# Fitting a helical minibinder to a MarR-type surface

A protein surface that mixes hydrocarbon, hydrogen-bonding groups and charges poses a chemical problem: a binder must cover the greasy parts while giving polar groups partners as good as the water they lose. The target here, an HTH marR-type domain-containing protein from unclassified Ferrovum, has such a surface, and a 94-residue minibinder meets it with its second and third helices.

Target sequence: MSKAIKTSSTYLKFVNLVNSLKDLPTFPQMDALETRLIHVLASAWQQDTKVSILDAINMIPDISYSTVHGRIKDLKDKGMIGVEIDAHDKRIKYIIPTKKTNFYFEKMGECLIKAQR

Starting binder sequence: MSEPERELRSILRALKKLHEKAKRAKNEREVMELIRQVDALFKRYNLYKNAGPQYLDIIRDVEYQRDETADILFDALKEFRREREARGDPPPPQ

A model of the two together, with the target as the first chain:
Amino acid sequence: MSKAIKTSSTYLKFVNLVNSLKDLPTFPQMDALETRLIHVLASAWQQDTKVSILDAINMIPDISYSTVHGRIKDLKDKGMIGVEIDAHDKRIKYIIPTKKTNFYFEKMGECLIKAQR
Amino acid sequence: MSEPERELRSILRALKKLHEKAKRAKNEREVMELIRQVDALFKRYNLYKNAGPQYLDIIRDVEYQRDETADILFDALKEFRREREARGDPPPPQ
């Protein structure tokens, strides 16, 4: 009861901190689908799983292939992801993180730590 | 020739034709139509993507061609949209 109220307050503080962070000019600007896609990719990367473009599309099966591909392209164009060609089959492209990806998640982690104070 | 190989080769040929059309697209509406056609071909591809390891090479060719064609289409779409917005025109119907 008392702990559950404190836990939800911590989460809501995190939400507010993230919203304030998004107003900063140096913070990456992403729409909802781009944000969803970055978080899905990060989960796979944390498990050392290589993610092809088609893997990423299949991770969001409720959205059309072209819409997800367009968002991958948008993320690449703004430097939020990179592309690496497979060493053995040059027809395979993997989505990889960049310095901007790392910056984004470092800021998320800072918000999480601050919310616990 | 097996059905999966015949179908995958047909899809690859169609994607290559769409790729050439994508290079010559003249406006946003044309690009959006080509994107719809790429999606339709890729729905057909999904029926055969797990047909067996003997088809893996043609499967990779289809996947590669789809990715290359989609990249051209989305570059063109972004450029046509940027030009339209700069003129202040409304988006095309649909």
């Amino acid at each position: 009861m008392s702990k559950a109220i404190k836990t939800s307050s911590t989460y809501l503080k995190f939400v507010n901190l993230v919203n304030s962070l998004k107003d900063l000019p140096t913070f990456p600007q992403m729409d909802a689908l781009e944000t969803r896609l970055i978080h899905v990719l990060a989960s796979a990367w944390q498990q050392d799983t290589k993610v092809s473009i088609l893997d990423a599309i299949n991770m969001i099966p409720d959205i059309s292939y072209s819409t997800v591909h367009g968002r991958i392209k948008d993320l690449k164009d703004k430097g939020m992801i990179g592309v690496e060609i497979d060493a053995h089959d040059k027809r395979i492209k993997y989505i990889i993180p960049t310095k901007k990806t790392n910056f984004y998640f470092e800021k998320m982690g800072e918000c999480l730590i601050k919310a616990q104070r | 020739m097996s059905e999966p190989e015949r179908e995958l080769r047909s899809i690859l040929r169609a994607l290559k034709k769409l790729h050439e059309k994508a290079k010559r697209a003249k406006n946003e509406r044309e690009v959006m139509e080509l994107i719809r056609q790429v999606d339709a071909l890729f729905k057909r591809y999904n029926l055969y993507k797990n047909a067996g390891p003997q088809y893996l090479d043609i499967i990779r060719d289809v996947e590669y061609q789809r990715d290359e064609t989609a990249d051209i289409l989305f570059d063109a779409l972004k450029e046509f949209r940027r030009e339209r917005e700069a003129r202040g025109d409304p988006p095309p119907p649909q």

All structures and binding outcomes here are computed, and none is measured. Each variant is compared with the parent, the best design up to that point. Replacements are always in the binder, and target residues are marked as such.

## Around target Ser66 and Leu54

What does Asp39 to Gln do in helix 2?

Prediction: Binding is reduced. Asp39 hydrogen-bonds to both the side chain and the backbone of target Ser66. The longer, neutral Gln keeps the side-chain bond and lies against target Tyr65, but loses the backbone bond.

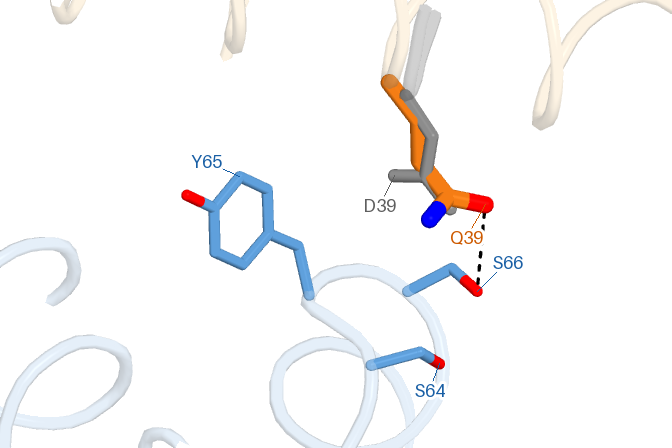
Asp39 to Gln beside target Ser64, Tyr65 and Ser66, with the old side chain gray, the new one orange and target residues blue. These views use one predicted model apiece and draw its polar contacts as dashes; the description keeps to bonds found in a majority of the models.

How does Asp61 to Ser with Ala70 to Tyr, both in helix 3, compare?

Prediction: The variant is expected to be a weaker binder. Ser61 trades a salt bridge with target Arg91 for a hydrogen bond. Tyr70 touches target Ser66 as well as His69, while binder Arg66 loses its hold on that histidine. Crowding is possible, but neither replacement is isolated.

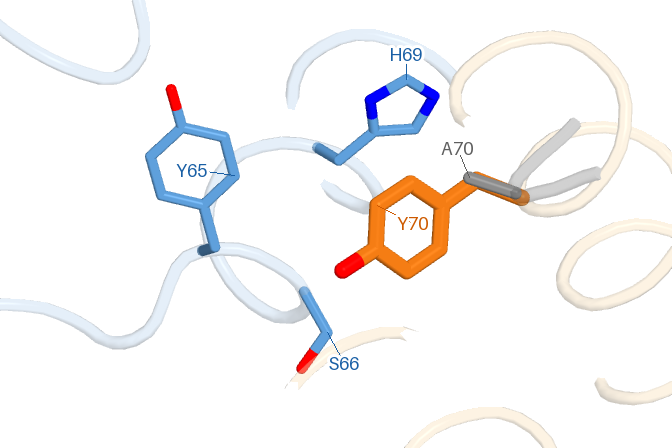
Ala70 to Tyr near target Tyr65, Ser66 and His69.

What follows from Phe42 to Ile in helix 2 with Arg66 to Leu in helix 3?

Prediction: Binding is essentially unchanged. Ile42 keeps target Tyr65 but loses Leu54, and Leu66 gives up target His69 to graze Tyr65. Binder Asp67 gains bonds to target His69 and Lys93, which may compensate.

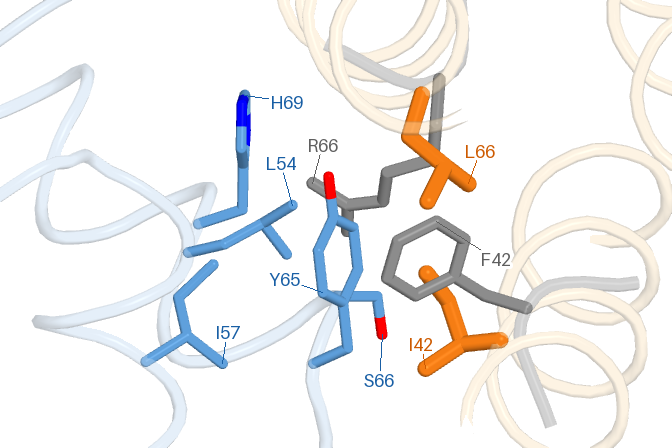
Arg66 to Leu and Phe42 to Ile near target Leu54, Tyr65 and His69.

What happens with the charge reversal Glu63 to Lys in helix 3?

Prediction: Binding is sharply reduced, and the model cannot place the binder reliably. Glu63 rests against target Leu54 without a salt bridge, so its contacts do not explain the loss. A positive charge may be unwelcome near the target's basic residues.

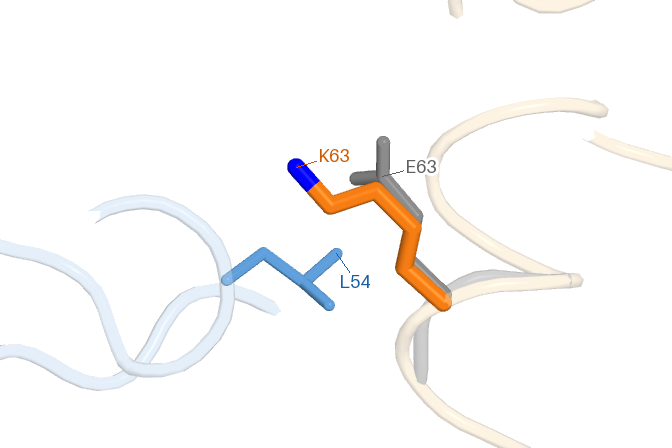
Glu63 to Lys by target Leu54, with the variant overlaid on the parent's pose.

How does a hydrophobic replacement, Asp39 to Leu, fare?

Prediction: It scores far below the parent, with no trustworthy bound arrangement. Leucine's side chain cannot make either of aspartate's hydrogen bonds to target Ser66, and probably leaves polar groups there without partners.

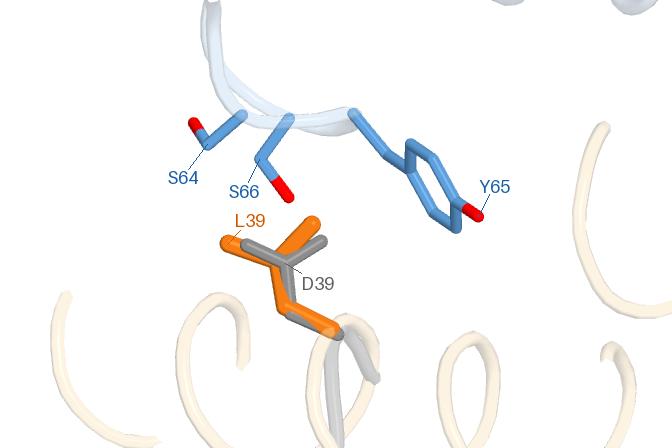
Asp39 to Leu, superimposed on the parent's pose, near target Ser64, Tyr65 and Ser66.

## The charged flanks

What is the effect of Tyr64 to Trp in helix 3?

Prediction: The effect is neutral. Both rings lie against target Arg91, and the larger one finds no additional partner.

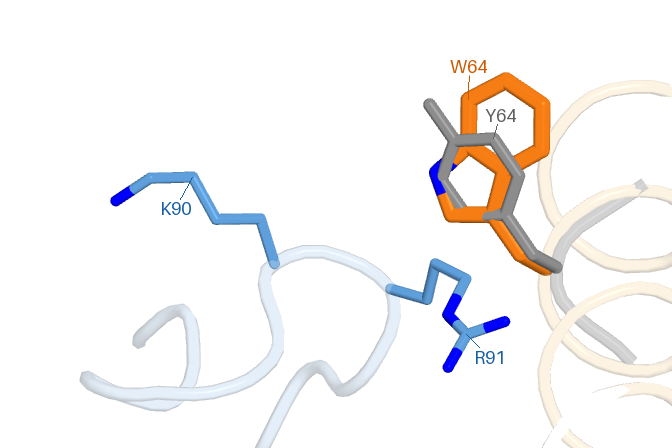
Tyr64 to Trp beside target Lys90 and Arg91.

What about Lys78 to Tyr, farther along that helix?

Prediction: The variant scores level with the parent. Salt bridges to target Asp74 and Asp77 give way to packing on Asp74 and hydrogen bonds to it and the target Gly70 backbone. The two sets appear to be worth about the same.

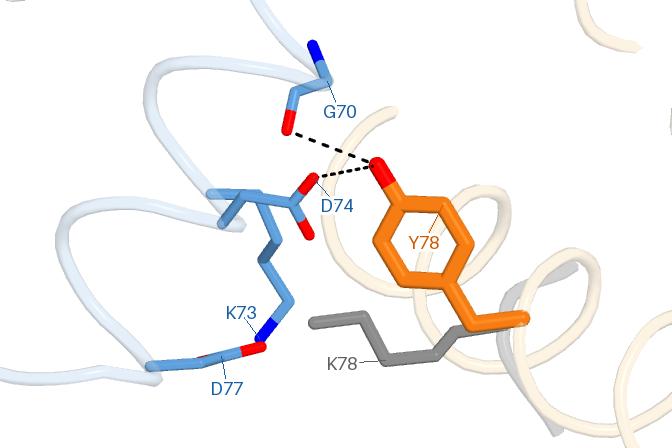
Lys78 to Tyr among target Gly70, Lys73, Asp74 and Asp77.

## The target's Tyr65 helix and Arg91 loop

What does Ala70 to Leu do?

Prediction: Binding is improved, and this variant becomes the parent. Alanine touches only target His69, whereas leucine spans Tyr65, Ser66 and His69, plausibly filling spare room with hydrocarbon. Binder Arg66 and Asp67 now hydrogen-bond to target Tyr65, while binder Asn46 lets go of it and Glu63 leaves target Leu54.

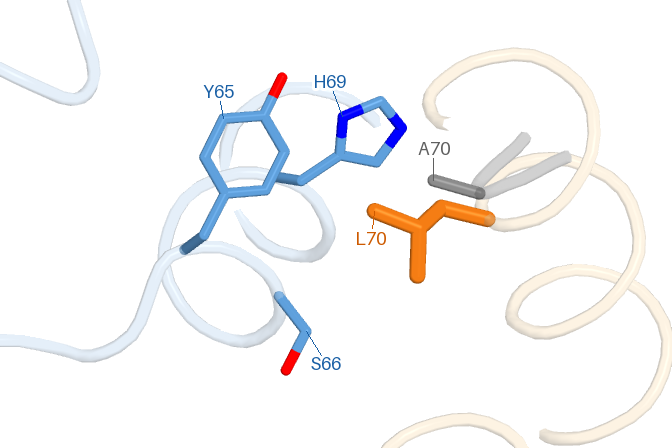
Ala70 to Leu against target Tyr65, Ser66 and His69.

How does Asp39 to Asn, which keeps the shape and removes the charge, compare?

Prediction: A weaker binder is expected, although both hydrogen bonds to target Ser66 remain. Since Gln, Leu and Asn all fall short, the carboxylate itself seems to matter, perhaps because a charged acceptor forms stronger hydrogen bonds.

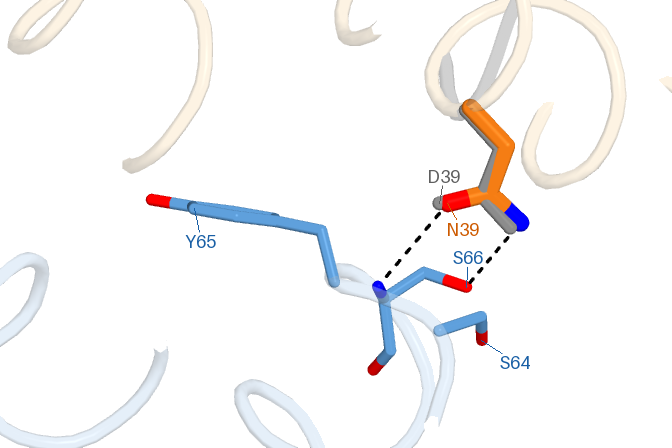
Asp39 to Asn near target Ser64, Tyr65 and Ser66.

What results from Phe42 to Ile with Leu70 to Tyr?

Prediction: The effect is strongly negative. Ile42 has no lasting contact with the target, and binder Asp39 loses its bond to the target Ser66 backbone. Tyr70 touches the same residues as leucine, but its bulk may shift the fit. Either replacement could contribute.

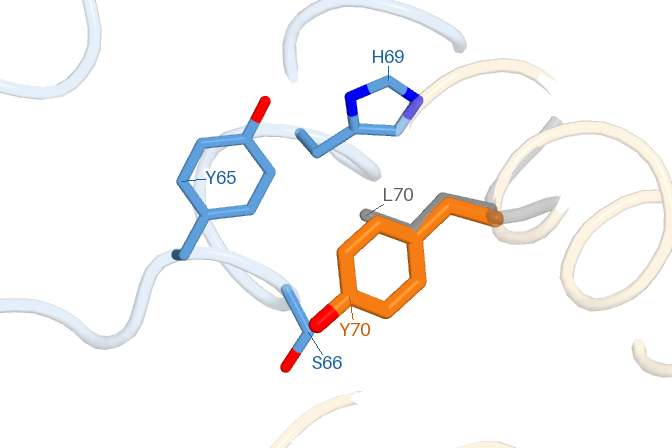
Leu70 to Tyr against target Tyr65, Ser66 and His69.

What changes with Asp57 to Ser in helix 3?

Prediction: Binding stays about the same. The binder's backbone bond to target Arg91 persists, and a side-chain hydrogen bond replaces the salt bridge, suggesting that this charge is dispensable.

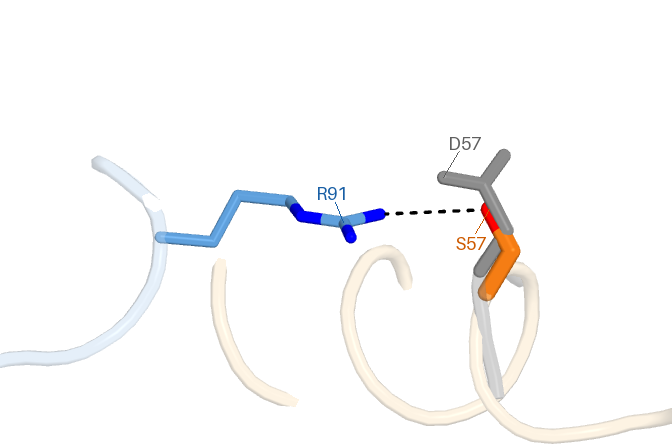
Asp57 to Ser beside target Arg91.

How does Tyr64 to Leu with Leu70 to Gly fare?

Prediction: The variant is expected to be a much weaker binder. Leu64 still meets target Arg91, but binder Asp57 loses both bonds to it. Gly70 only brushes target His69, abandoning Tyr65 and Ser66. Glycine also tends to destabilize helices, though the pair does not separate the causes.

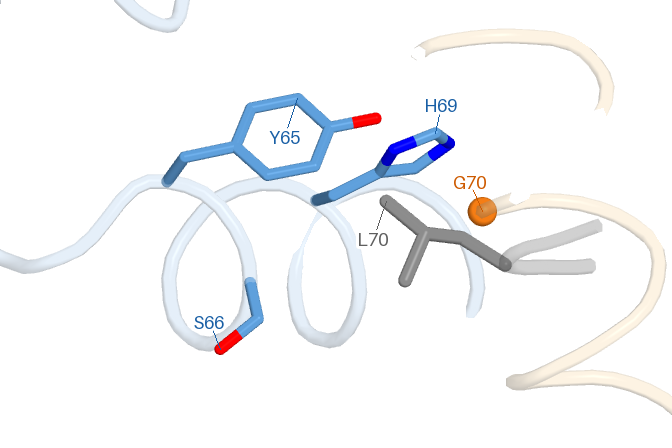
Leu70 to Gly near target Tyr65, Ser66 and His69.

What follows from Phe42 to Leu with Asp57 to Gly?

Prediction: This pair scores below the parent. Leu42 keeps target Tyr65 but no longer reaches Leu54, and Gly57 retains only the backbone bond to target Arg91. Lost packing, the missing polar side chain or a looser helix could each be responsible.

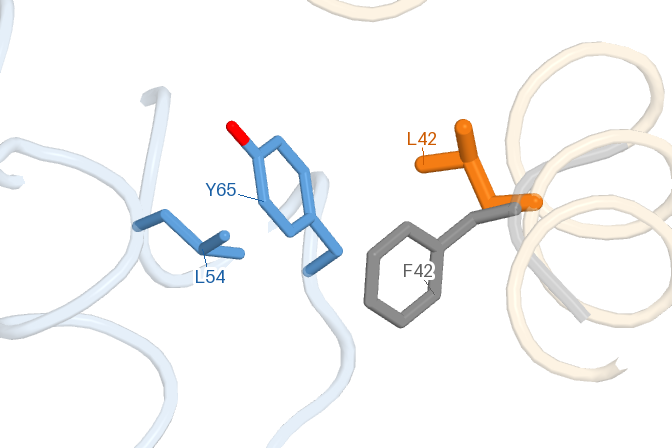
Phe42 to Leu near target Leu54 and Tyr65.

## Target Gly70, the binder's tail and the Leu54 patch

What comes of Ile35 to Leu in helix 2 with Phe74 to His in helix 3?

Prediction: The effect is positive, and both replacements carry forward. Residue 35 only skims target Ser66 in either form. Phe74 merely packs against target Ser66 and Gly70, whereas His74 hydrogen-bonds to the backbone of both. Binder Asp39 also gains a bond to target Ser64. A polar ring plausibly suits this exposed backbone, though histidine is not tested alone.

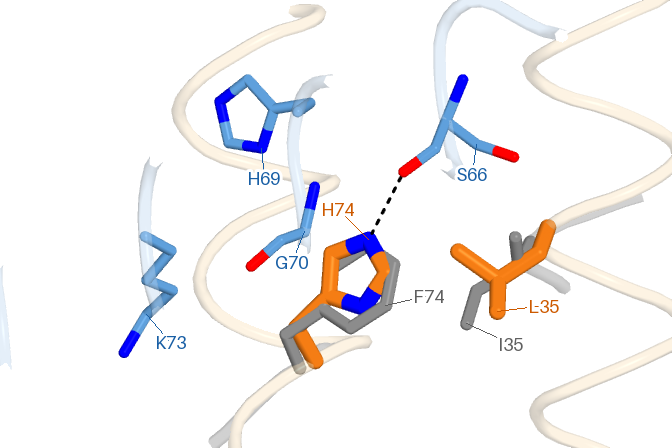
Phe74 to His and Ile35 to Leu near target Ser66, His69, Gly70 and Lys73.

What does Pro91 to Gly do in the binder's tail?

Prediction: Binding is effectively unchanged. Neither residue makes sustained contact with the target from this loop.

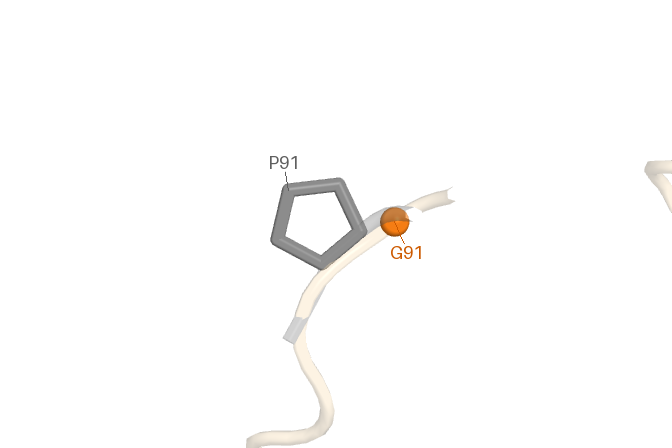
Pro91 to Gly, with no target residue close enough to draw.

How does Asp61 to Ser with Arg66 to Ile compare?

Prediction: A stronger binder is expected, and it becomes the parent. Ser61 hydrogen-bonds to target Arg91 in place of the salt bridge. Ile66 packs against target Leu54, where Arg66 engages Tyr65. Binder Tyr45 also reaches target Leu54, and Phe42 adds target Ile57. A fuller hydrophobic cluster is a likely reason, but the two replacements share the credit.

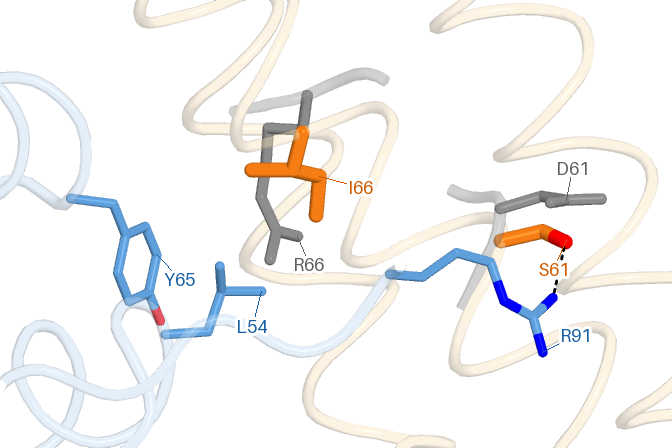
Arg66 to Ile and Asp61 to Ser near target Leu54, Tyr65 and Arg91.

What is the effect of Phe42 to Leu with Ser61 to Asn?

Prediction: The variant scores about level with the parent. Asn61 preserves the hydrogen bond to target Arg91. Leu42 holds target Ile57 and Tyr65, and although it and binder Tyr45 lose target Leu54, binder Ile66 may cover that patch adequately.

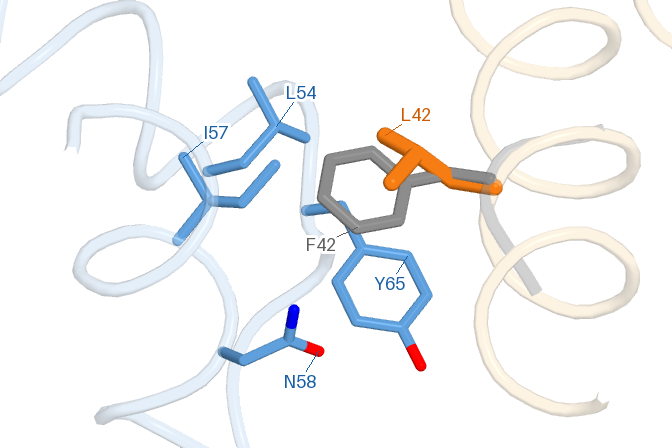
Phe42 to Leu among target Leu54, Ile57, Asn58 and Tyr65.

What happens with Glu63 to Asp, which keeps the charge on a shorter chain?

Prediction: Binding is reduced. Asp63 still touches target Leu54, but binder Tyr45 loses that residue and Phe42 loses target Ile57, despite new contacts elsewhere. Taken with the Lys variant, this suggests that both length and charge matter here.

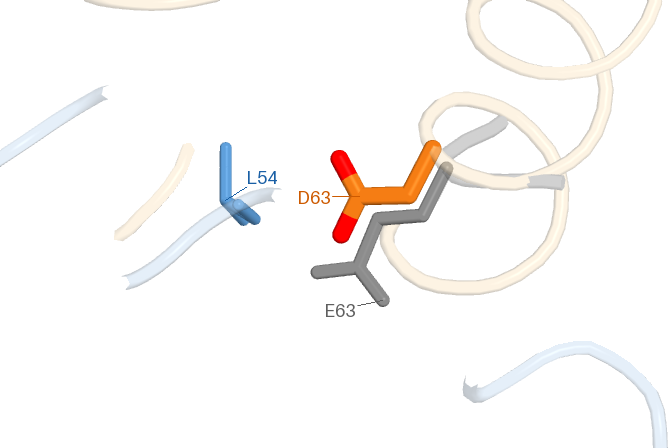
Glu63 to Asp beside target Leu54.

## The whole interface

The best design overall carries Ile35 to Leu, Asp61 to Ser, Arg66 to Ile, Ala70 to Leu and Phe74 to His. It scores far above the start in predicted binding, and its interface is modelled with confidence.

Final binder sequence: MSEPERELRSILRALKKLHEKAKRAKNEREVMELLRQVDALFKRYNLYKNAGPQYLDIIRSVEYQIDETLDILHDALKEFRREREARGDPPPPQ

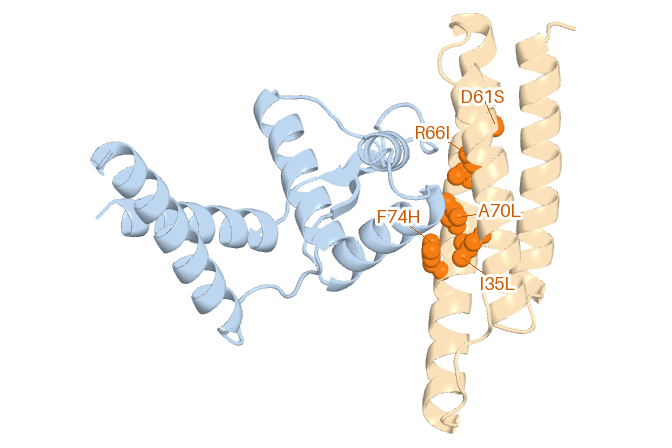
The final complex, with the target pale blue, the binder pale orange and side chains that differ from the start as orange spheres.

Along the target helix bearing Ser66, the predictions favor a short carboxylate at binder position 39, a medium aliphatic side chain such as Leu at 70 and, with less certainty, a hydrogen-bonding His at 74. Around target Leu54, they favor Glu at 63 and a hydrophobic cluster including Phe42 and Ile66, though Leu at 42 can be tolerated.

The flanks appear more permissive. Near target Arg91, binder positions 57 and 61 accept neutral hydrogen-bonding side chains and 64 accepts Tyr or Trp, while 78 takes Lys or Tyr opposite target Asp74. The predictions argue against removing the charge at 39 and against reversing the charge or shortening the chain at 63. On the evidence of paired replacements only, they also disfavor Tyr or Gly at 70 and Gly at 57.